Nanobody variants against a bacterial NTP pyrophosphohydrolase

The starting design was a nanobody modelled against a bacterial NTP pyrophosphohydrolase, which it met mainly through its CDR3 loop. All structures and outcomes here come from computation, not from measurement. Residues are numbered sequentially along each chain, without an antibody numbering scheme.

Target sequence: MSRREQVVLTNMCMITDGQQVLIQDRKSEKWPGVTFPGGHVEHGESIVSSVVREVKEETGLTVSNLELCGIQNWTDPIDHYRYLVFCYKTSHFSGSIQSSDEGEVFWIEREDLKNVQLADGFETMLEIFEQPQLTENFYWFEDGEWKVENK

Starting design: AVQLQASGGGFVQPGGSLRLSCAASGFTVSLANMNWFRQAPGKEREFVSEIKSGDGKTYYADSVKGRFTISRDNSKNTVYLQMNSLRAEDTATYYCAKSTSPFSGDYDYLYWGQGTQVTVSS

Predicted complex (target, then binder):
Amino acid sequence: MSRREQVVLTNMCMITDGQQVLIQDRKSEKWPGVTFPGGHVEHGESIVSSVVREVKEETGLTVSNLELCGIQNWTDPIDHYRYLVFCYKTSHFSGSIQSSDEGEVFWIEREDLKNVQLADGFETMLEIFEQPQLTENFYWFEDGEWKVENK
Amino acid sequence: AVQLQASGGGFVQPGGSLRLSCAASGFTVSLANMNWFRQAPGKEREFVSEIKSGDGKTYYADSVKGRFTISRDNSKNTVYLQMNSLRAEDTATYYCAKSTSPFSGDYDYLYWGQGTQVTVSS
């Protein structure tokens, strides 16, 4: 069996300003609910550069001083593609917020995250942004069901 | 190899009905989220319906609720879309797709089958 895998690489960035966090409310029937800004890592692109690019495109902000919080990791049980989300955080940004066609972006208080509809799976993913000892949000398919664990 | 074979499209008058079929090979349909999408000329591909892996919970775009029904026959490894009360705006190429994500409503990771044409015209 080859050690090579087909992969889909994506990113996500928690941007904070004091007690506030920048959220994106996606305008998609596909994945409704609140997430952090993010998107695909393009072919041959640096992962860090892809975060800066996606944040700029989706929010208008230019971020820097990114800290890697961890990785969401799952594998399609059918075609065996590996999906990775590289999760970053920062409190260093410049520019003015501009929402994109992907959804409205706005600041909320961090404590108010419990009061909004989160995108499916985002609740457990949030733990790796907030708890330094947790660096992987891992899903696996077992007996017809998806299981999840933070590690 | 994964293959999705959509069929059952055709010409129908407004108010009529069609049943689309999506025969799958290379995987078991009950272990995947199975979807129907459609694309009208000059428009982006849009979600129509989904049936979830396992429990088979169903979802519909607002534009088709009450008129379309998605179903699954595990013995034939096939997903169906029953389309009733068809309208001119339902004219499109209909695509069967599977979603492999552990998350509800995540369509960024879909594998697409070939489309079947549905034309609704008087």

In CDR3, K98 formed a salt bridge with target D79, and T100 hydrogen-bonded to target D76. Binder S101, P102 and F103 covered an aromatic patch made of target W74, Y139 and W146. Further along, S104 made a backbone hydrogen bond to target D120. From CDR1, F27 rested on target I78 and L31 on target F141.

The first variant paired Y107E with Y109P, replacing one tyrosine that touched target K30 and another that touched target V8 and Y83. Predicted affinity was about the same, and the start remained the current lead. E107 only grazed target H40 and Y83, while P109 sat against target Y81 and Y83, suggesting that neither binder ring was essential.

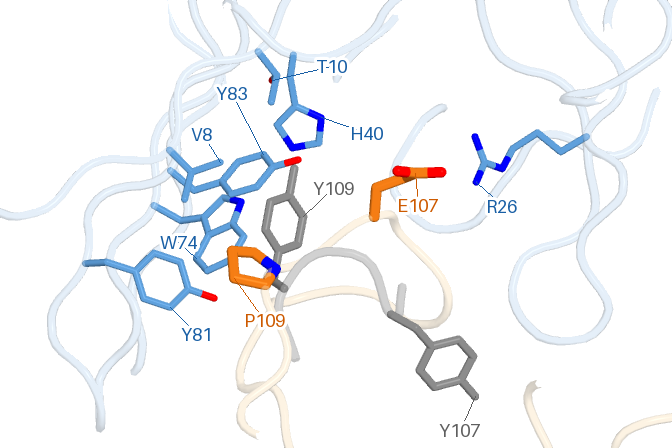
Y107E and Y109P near target V8, H40, Y81 and Y83, with old side chains gray, new ones orange and target residues blue. The close-ups each come from a single predicted structure, whose polar contacts are dashed; a bond that most other predictions lack is treated as absent in the text.

F103V shrank a side chain that lay against target Q72, W74, G121 and Y139. Predicted affinity increased, and this variant became the current lead. Valine kept the contacts with G121 and Y139, so a compact hydrophobic group may have fitted this spot more easily than a ring.

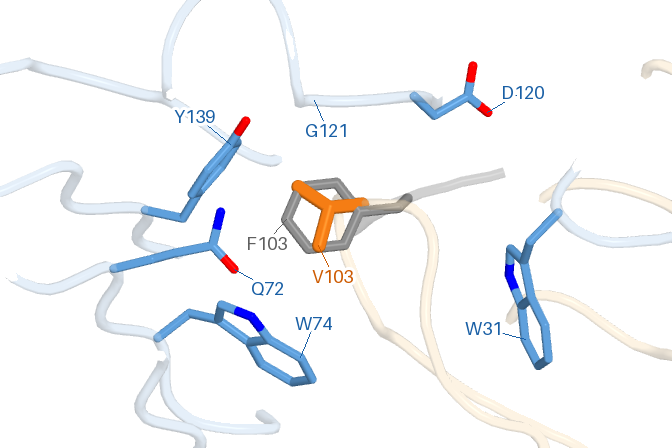
F103V beside target Q72, W74, G121 and Y139.

Next came Y107L, at a tyrosine that in the current lead leaned on target W31. The mutation increased predicted affinity and was carried forward. Leucine touched the same tryptophan, so the contacts alone did not explain the gain, although a wholly nonpolar side chain may have suited the indole ring better.

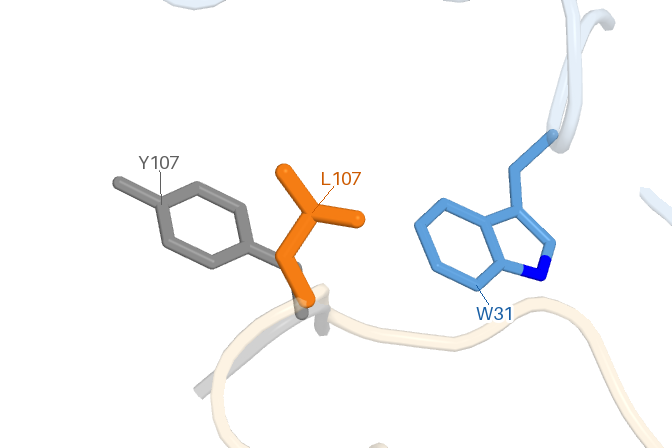
Y107L next to target W31.

S101W and V103W placed tryptophans where serine had touched target W74 and valine had touched target G121 and Y139. Predicted affinity decreased sharply, and both were dropped. The binder could not be placed reliably on the target, perhaps because there was too little room for two more large rings.

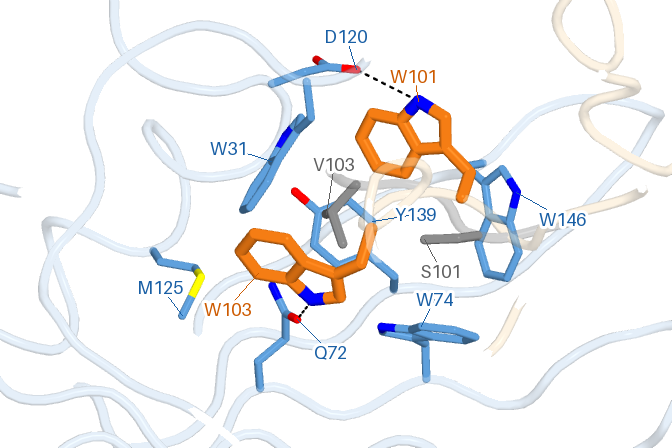
S101W and V103W with target W74, Y139 and W146.

In CDR2, G54H added a side chain where glycine had just brushed target G144. With predicted affinity essentially unchanged, the current lead stayed. Histidine reached target E145, a peripheral contact that apparently added little.

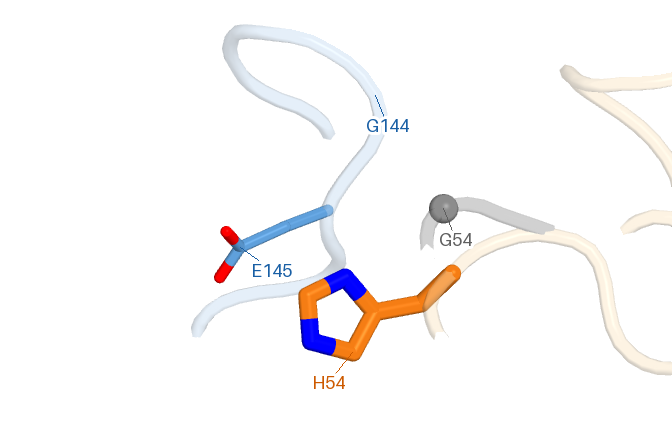
G54H near target G144 and E145.

T100K replaced a threonine that hydrogen-bonded to target D76, touched target P77 and I78, and made a backbone hydrogen bond to target W146. A large decrease in predicted affinity followed, and threonine was retained. No dependable binding arrangement emerged. Although lysine's charge complements aspartate, its long chain probably could not reproduce the close fit of threonine's hydroxyl.

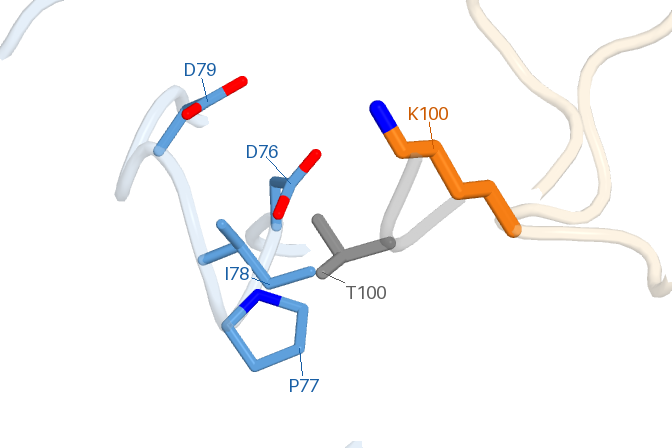
T100K alongside target D76, P77, I78 and D79.

S53Y enlarged another CDR2 residue in marginal contact with target G144. Predicted affinity held level, and the mutation was not kept. Tyrosine lay against target F141 and W146, but this added aromatic contact seemed to bring no net benefit.

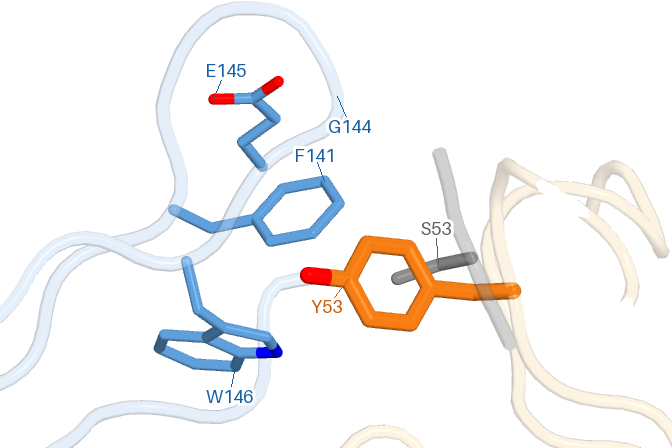
S53Y with target F141, G144 and W146.

G105Q altered a glycine that made a backbone hydrogen bond to target R26. There was little change in predicted affinity, so the current lead stood. Glutamine preserved that bond and reached target W31, W74 and Y83. Elsewhere, binder N35, F47 and K98 gained contacts with target K30, E29 and I78, respectively. The cost of burying a polar amide among aromatic rings may have offset these additions.

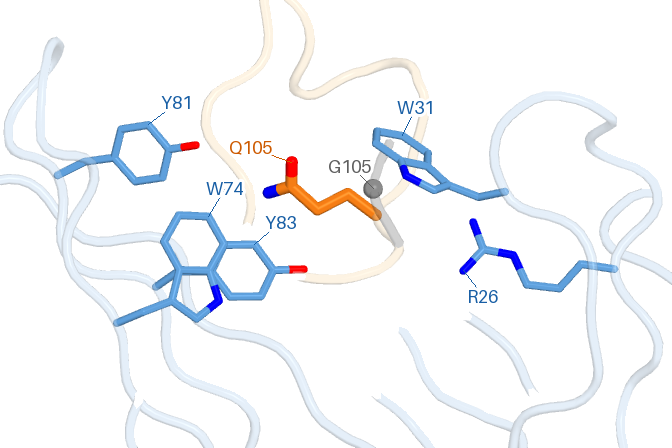
G105Q among target R26, W31, W74 and Y83.

L110F put a ring in place of a leucine resting on target W31. Predicted affinity hardly moved, and leucine stayed. Phenylalanine touched target K30 as well as W31, and binder D106 gained a hydrogen bond to target H40. However, backbone hydrogen bonds to target D120 and R26 and a contact with target G121 disappeared, suggesting an even trade.

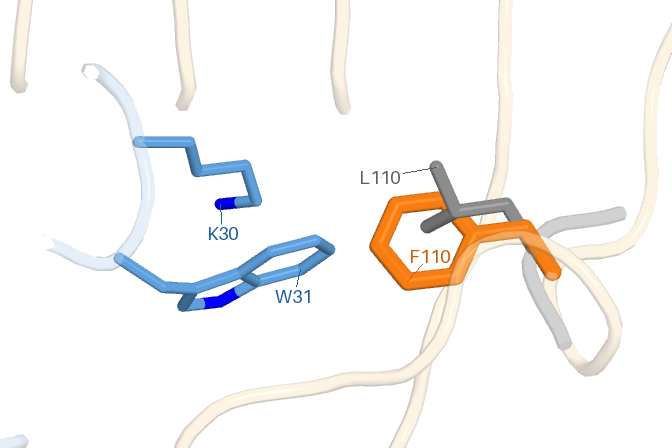
L110F beside target K30 and W31.

T100S and P102S changed the threonine bonded to target D76 and W146 and the proline nestled among target W74, Y139 and W146. The pair greatly decreased predicted affinity and was discarded. Modelling gave no trustworthy placement. Serine retains a hydroxyl but lacks both threonine's methyl group and proline's rigid ring, and either loss could have loosened the loop.

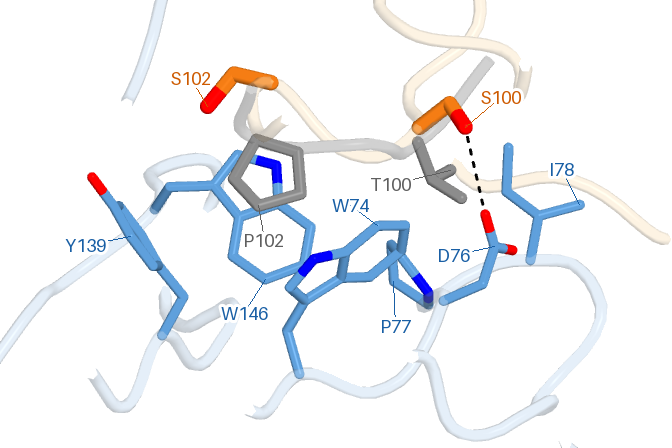
T100S and P102S with target W74, D76, Y139 and W146.

S99D and G105I changed a serine with no consistent target partner and the glycine bonded to target R26. Predicted affinity increased greatly, making this variant the current lead. D99 formed a salt bridge with target K30, and I105 settled against target W31, W74 and Y83. Binder N35, F47 and K98 gained the same contacts as with G105Q, while L31 left target F141. Isoleucine plausibly suited those rings better than glutamine had, but its contribution could not be separated from that of the new charge pair.

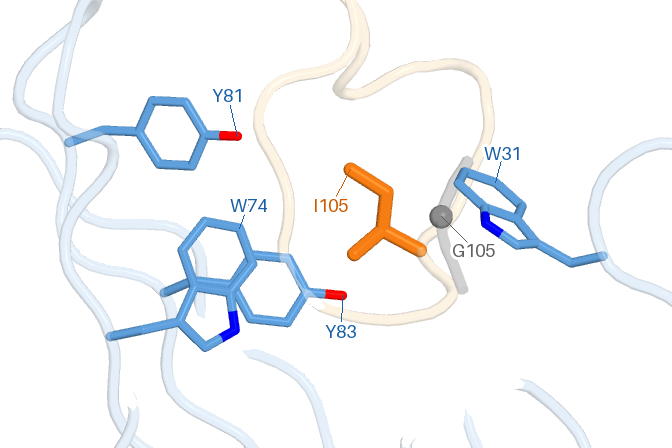
G105I among target W31, W74, Y81 and Y83.

P102W exchanged the proline lying against target W74, Y139 and W146 for tryptophan. The result was a steep decrease in predicted affinity, so proline stayed. Tryptophan kept those partners, reached target G121 and hydrogen-bonded to Y139. Yet binder T100 lost its backbone bond to W146, and binder K98 and D99 lost packing against target I78 and K30. Extra bulk, or the loss of proline's rigidity, probably disturbed the neighbouring residues.

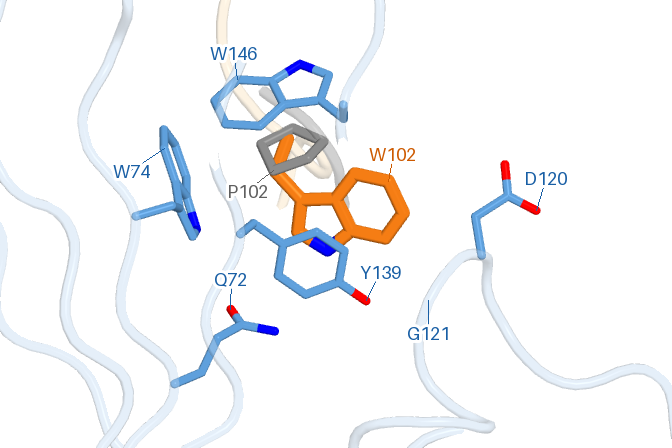
P102W with target W74, G121, Y139 and W146.

F27I and D99A replaced the ring on target I78 and the aspartate paired with target K30. Predicted affinity decreased markedly, and neither was adopted. I27 still touched I78, whereas A99 had no lasting partner. Binder K52 gained a salt bridge to target D120, and binder Y109 left target Y83. Losing the K30 salt bridge seemed the likelier cause, though neither mutation was tested alone.

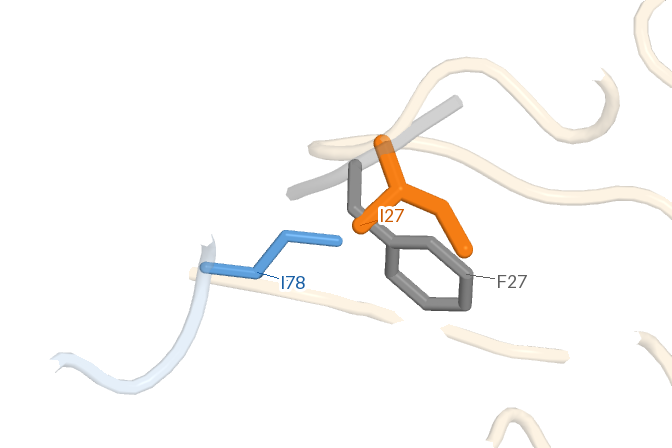
F27I next to target I78.

S104V changed a serine that by now rested against target W31. Predicted affinity remained similar, leaving the current lead in place. Valine touched the same ring, while binder K52 paired with target D120 and Y109 lost target Y83. Those two shifts had also accompanied F27I with D99A, so by themselves they probably did not explain that decrease.

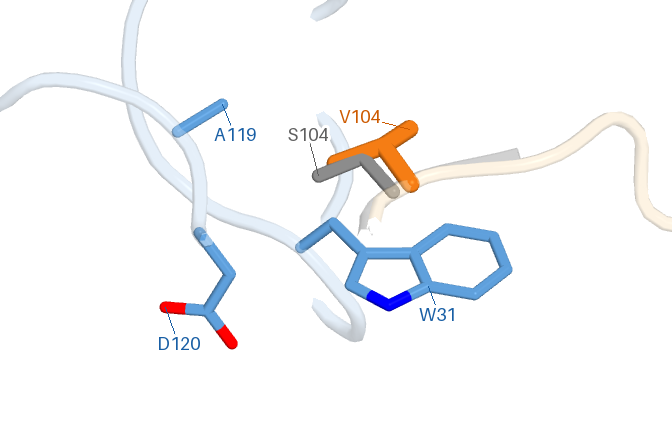
S104V near target W31, A119 and D120.

S104R and I105F enlarged both the serine on target W31 and the isoleucine on target W31, W74 and Y83. Together they strongly decreased predicted affinity and were set aside. R104 kept W31 and engaged target D120, but F105 moved to a different surface that included target M12, T35, F122 and M125. Packing against target E29 and K30 was also lost. One or both larger side chains may have forced the loop out of its seat.

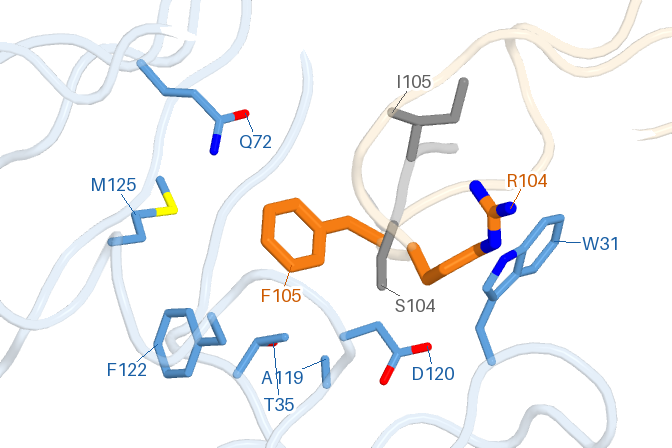
S104R and I105F with target W31, T35, D120, F122 and M125.

D106Y replaced an aspartate that only skimmed target Y83. Predicted affinity decreased, and aspartate was kept. Tyrosine found no stable partner and the binder shifted, bringing its Y109 to target W74 and D76 but giving up packing against target E29 and K30. The aspartate may therefore have supported the loop's shape despite making little direct contact.

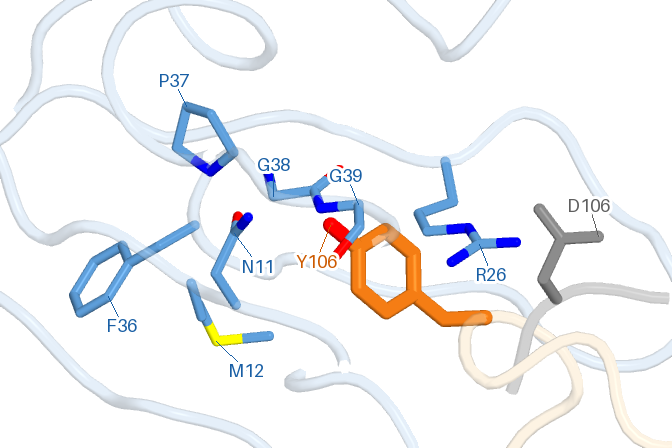
D106Y with target N11, M12, R26 and F36.

T100V and S101F removed the hydroxyls from the threonine bonded to target D76 and the serine touching target W74. Predicted affinity decreased by a wide margin, and the current lead was retained. Valine touched D76 without a hydrogen bond, phenylalanine lay on target W146, and binder D99 lost packing against target K30. The missing hydrogen bond, crowding at position 101, or both could have been responsible.

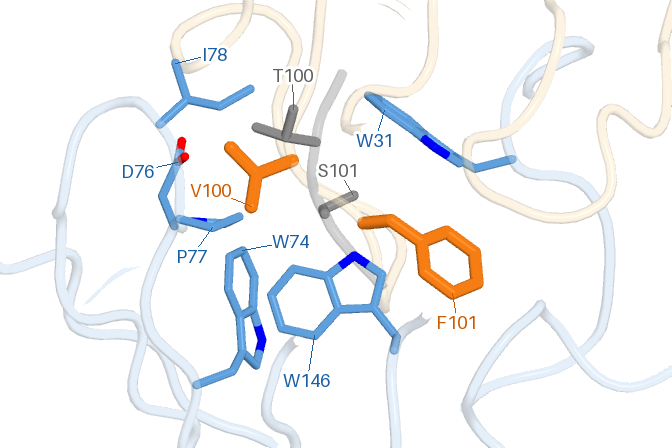
T100V and S101F near target W74, D76, I78 and W146.

The best design overall carried S99D, F103V, G105I and Y107L. Its predicted affinity was far above that of the start, and its interface was modelled with moderate confidence.

Final design: AVQLQASGGGFVQPGGSLRLSCAASGFTVSLANMNWFRQAPGKEREFVSEIKSGDGKTYYADSVKGRFTISRDNSKNTVYLQMNSLRAEDTATYYCAKDTSPVSIDLDYLYWGQGTQVTVSS

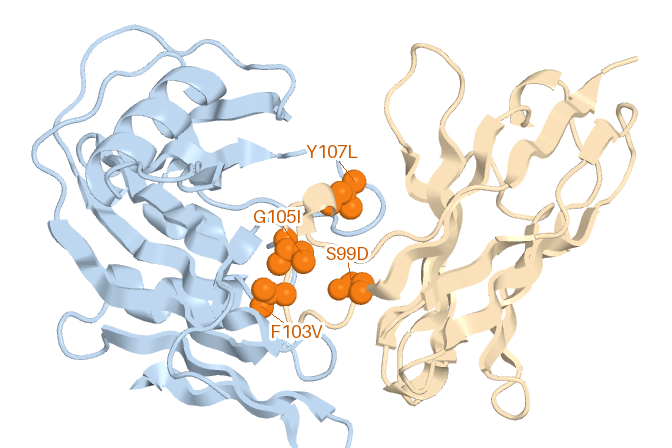
The whole final complex, with the target pale blue, the binder pale orange and side chains that differ from the start as orange spheres.

Against this target, the predictions favor a CDR3 that combines polar anchors with compact hydrophobic side chains. Binder K98 pairs with target D79, T100 hydrogen-bonds to target D76, and D99 pairs with target K30, which binder N35, F37, F47 and E50 also surround. The target's aromatic surface is best matched by binder P102 and V103 against W74 and Y139, I105 against W31, W74 and Y83, and L107 against W31. The gain from D99 and I105 was seen only as a pair.

The predictions also favor keeping binder T100, P102 and D106 and a small residue at 101. They argue against large rings at binder positions 101 to 103, 105 and 106, though the evidence at 101 and 105 comes from double mutations. Added contacts from CDR2 or position 110 made little difference, so the fit of the central loop appears to matter more than simply touching more of the target.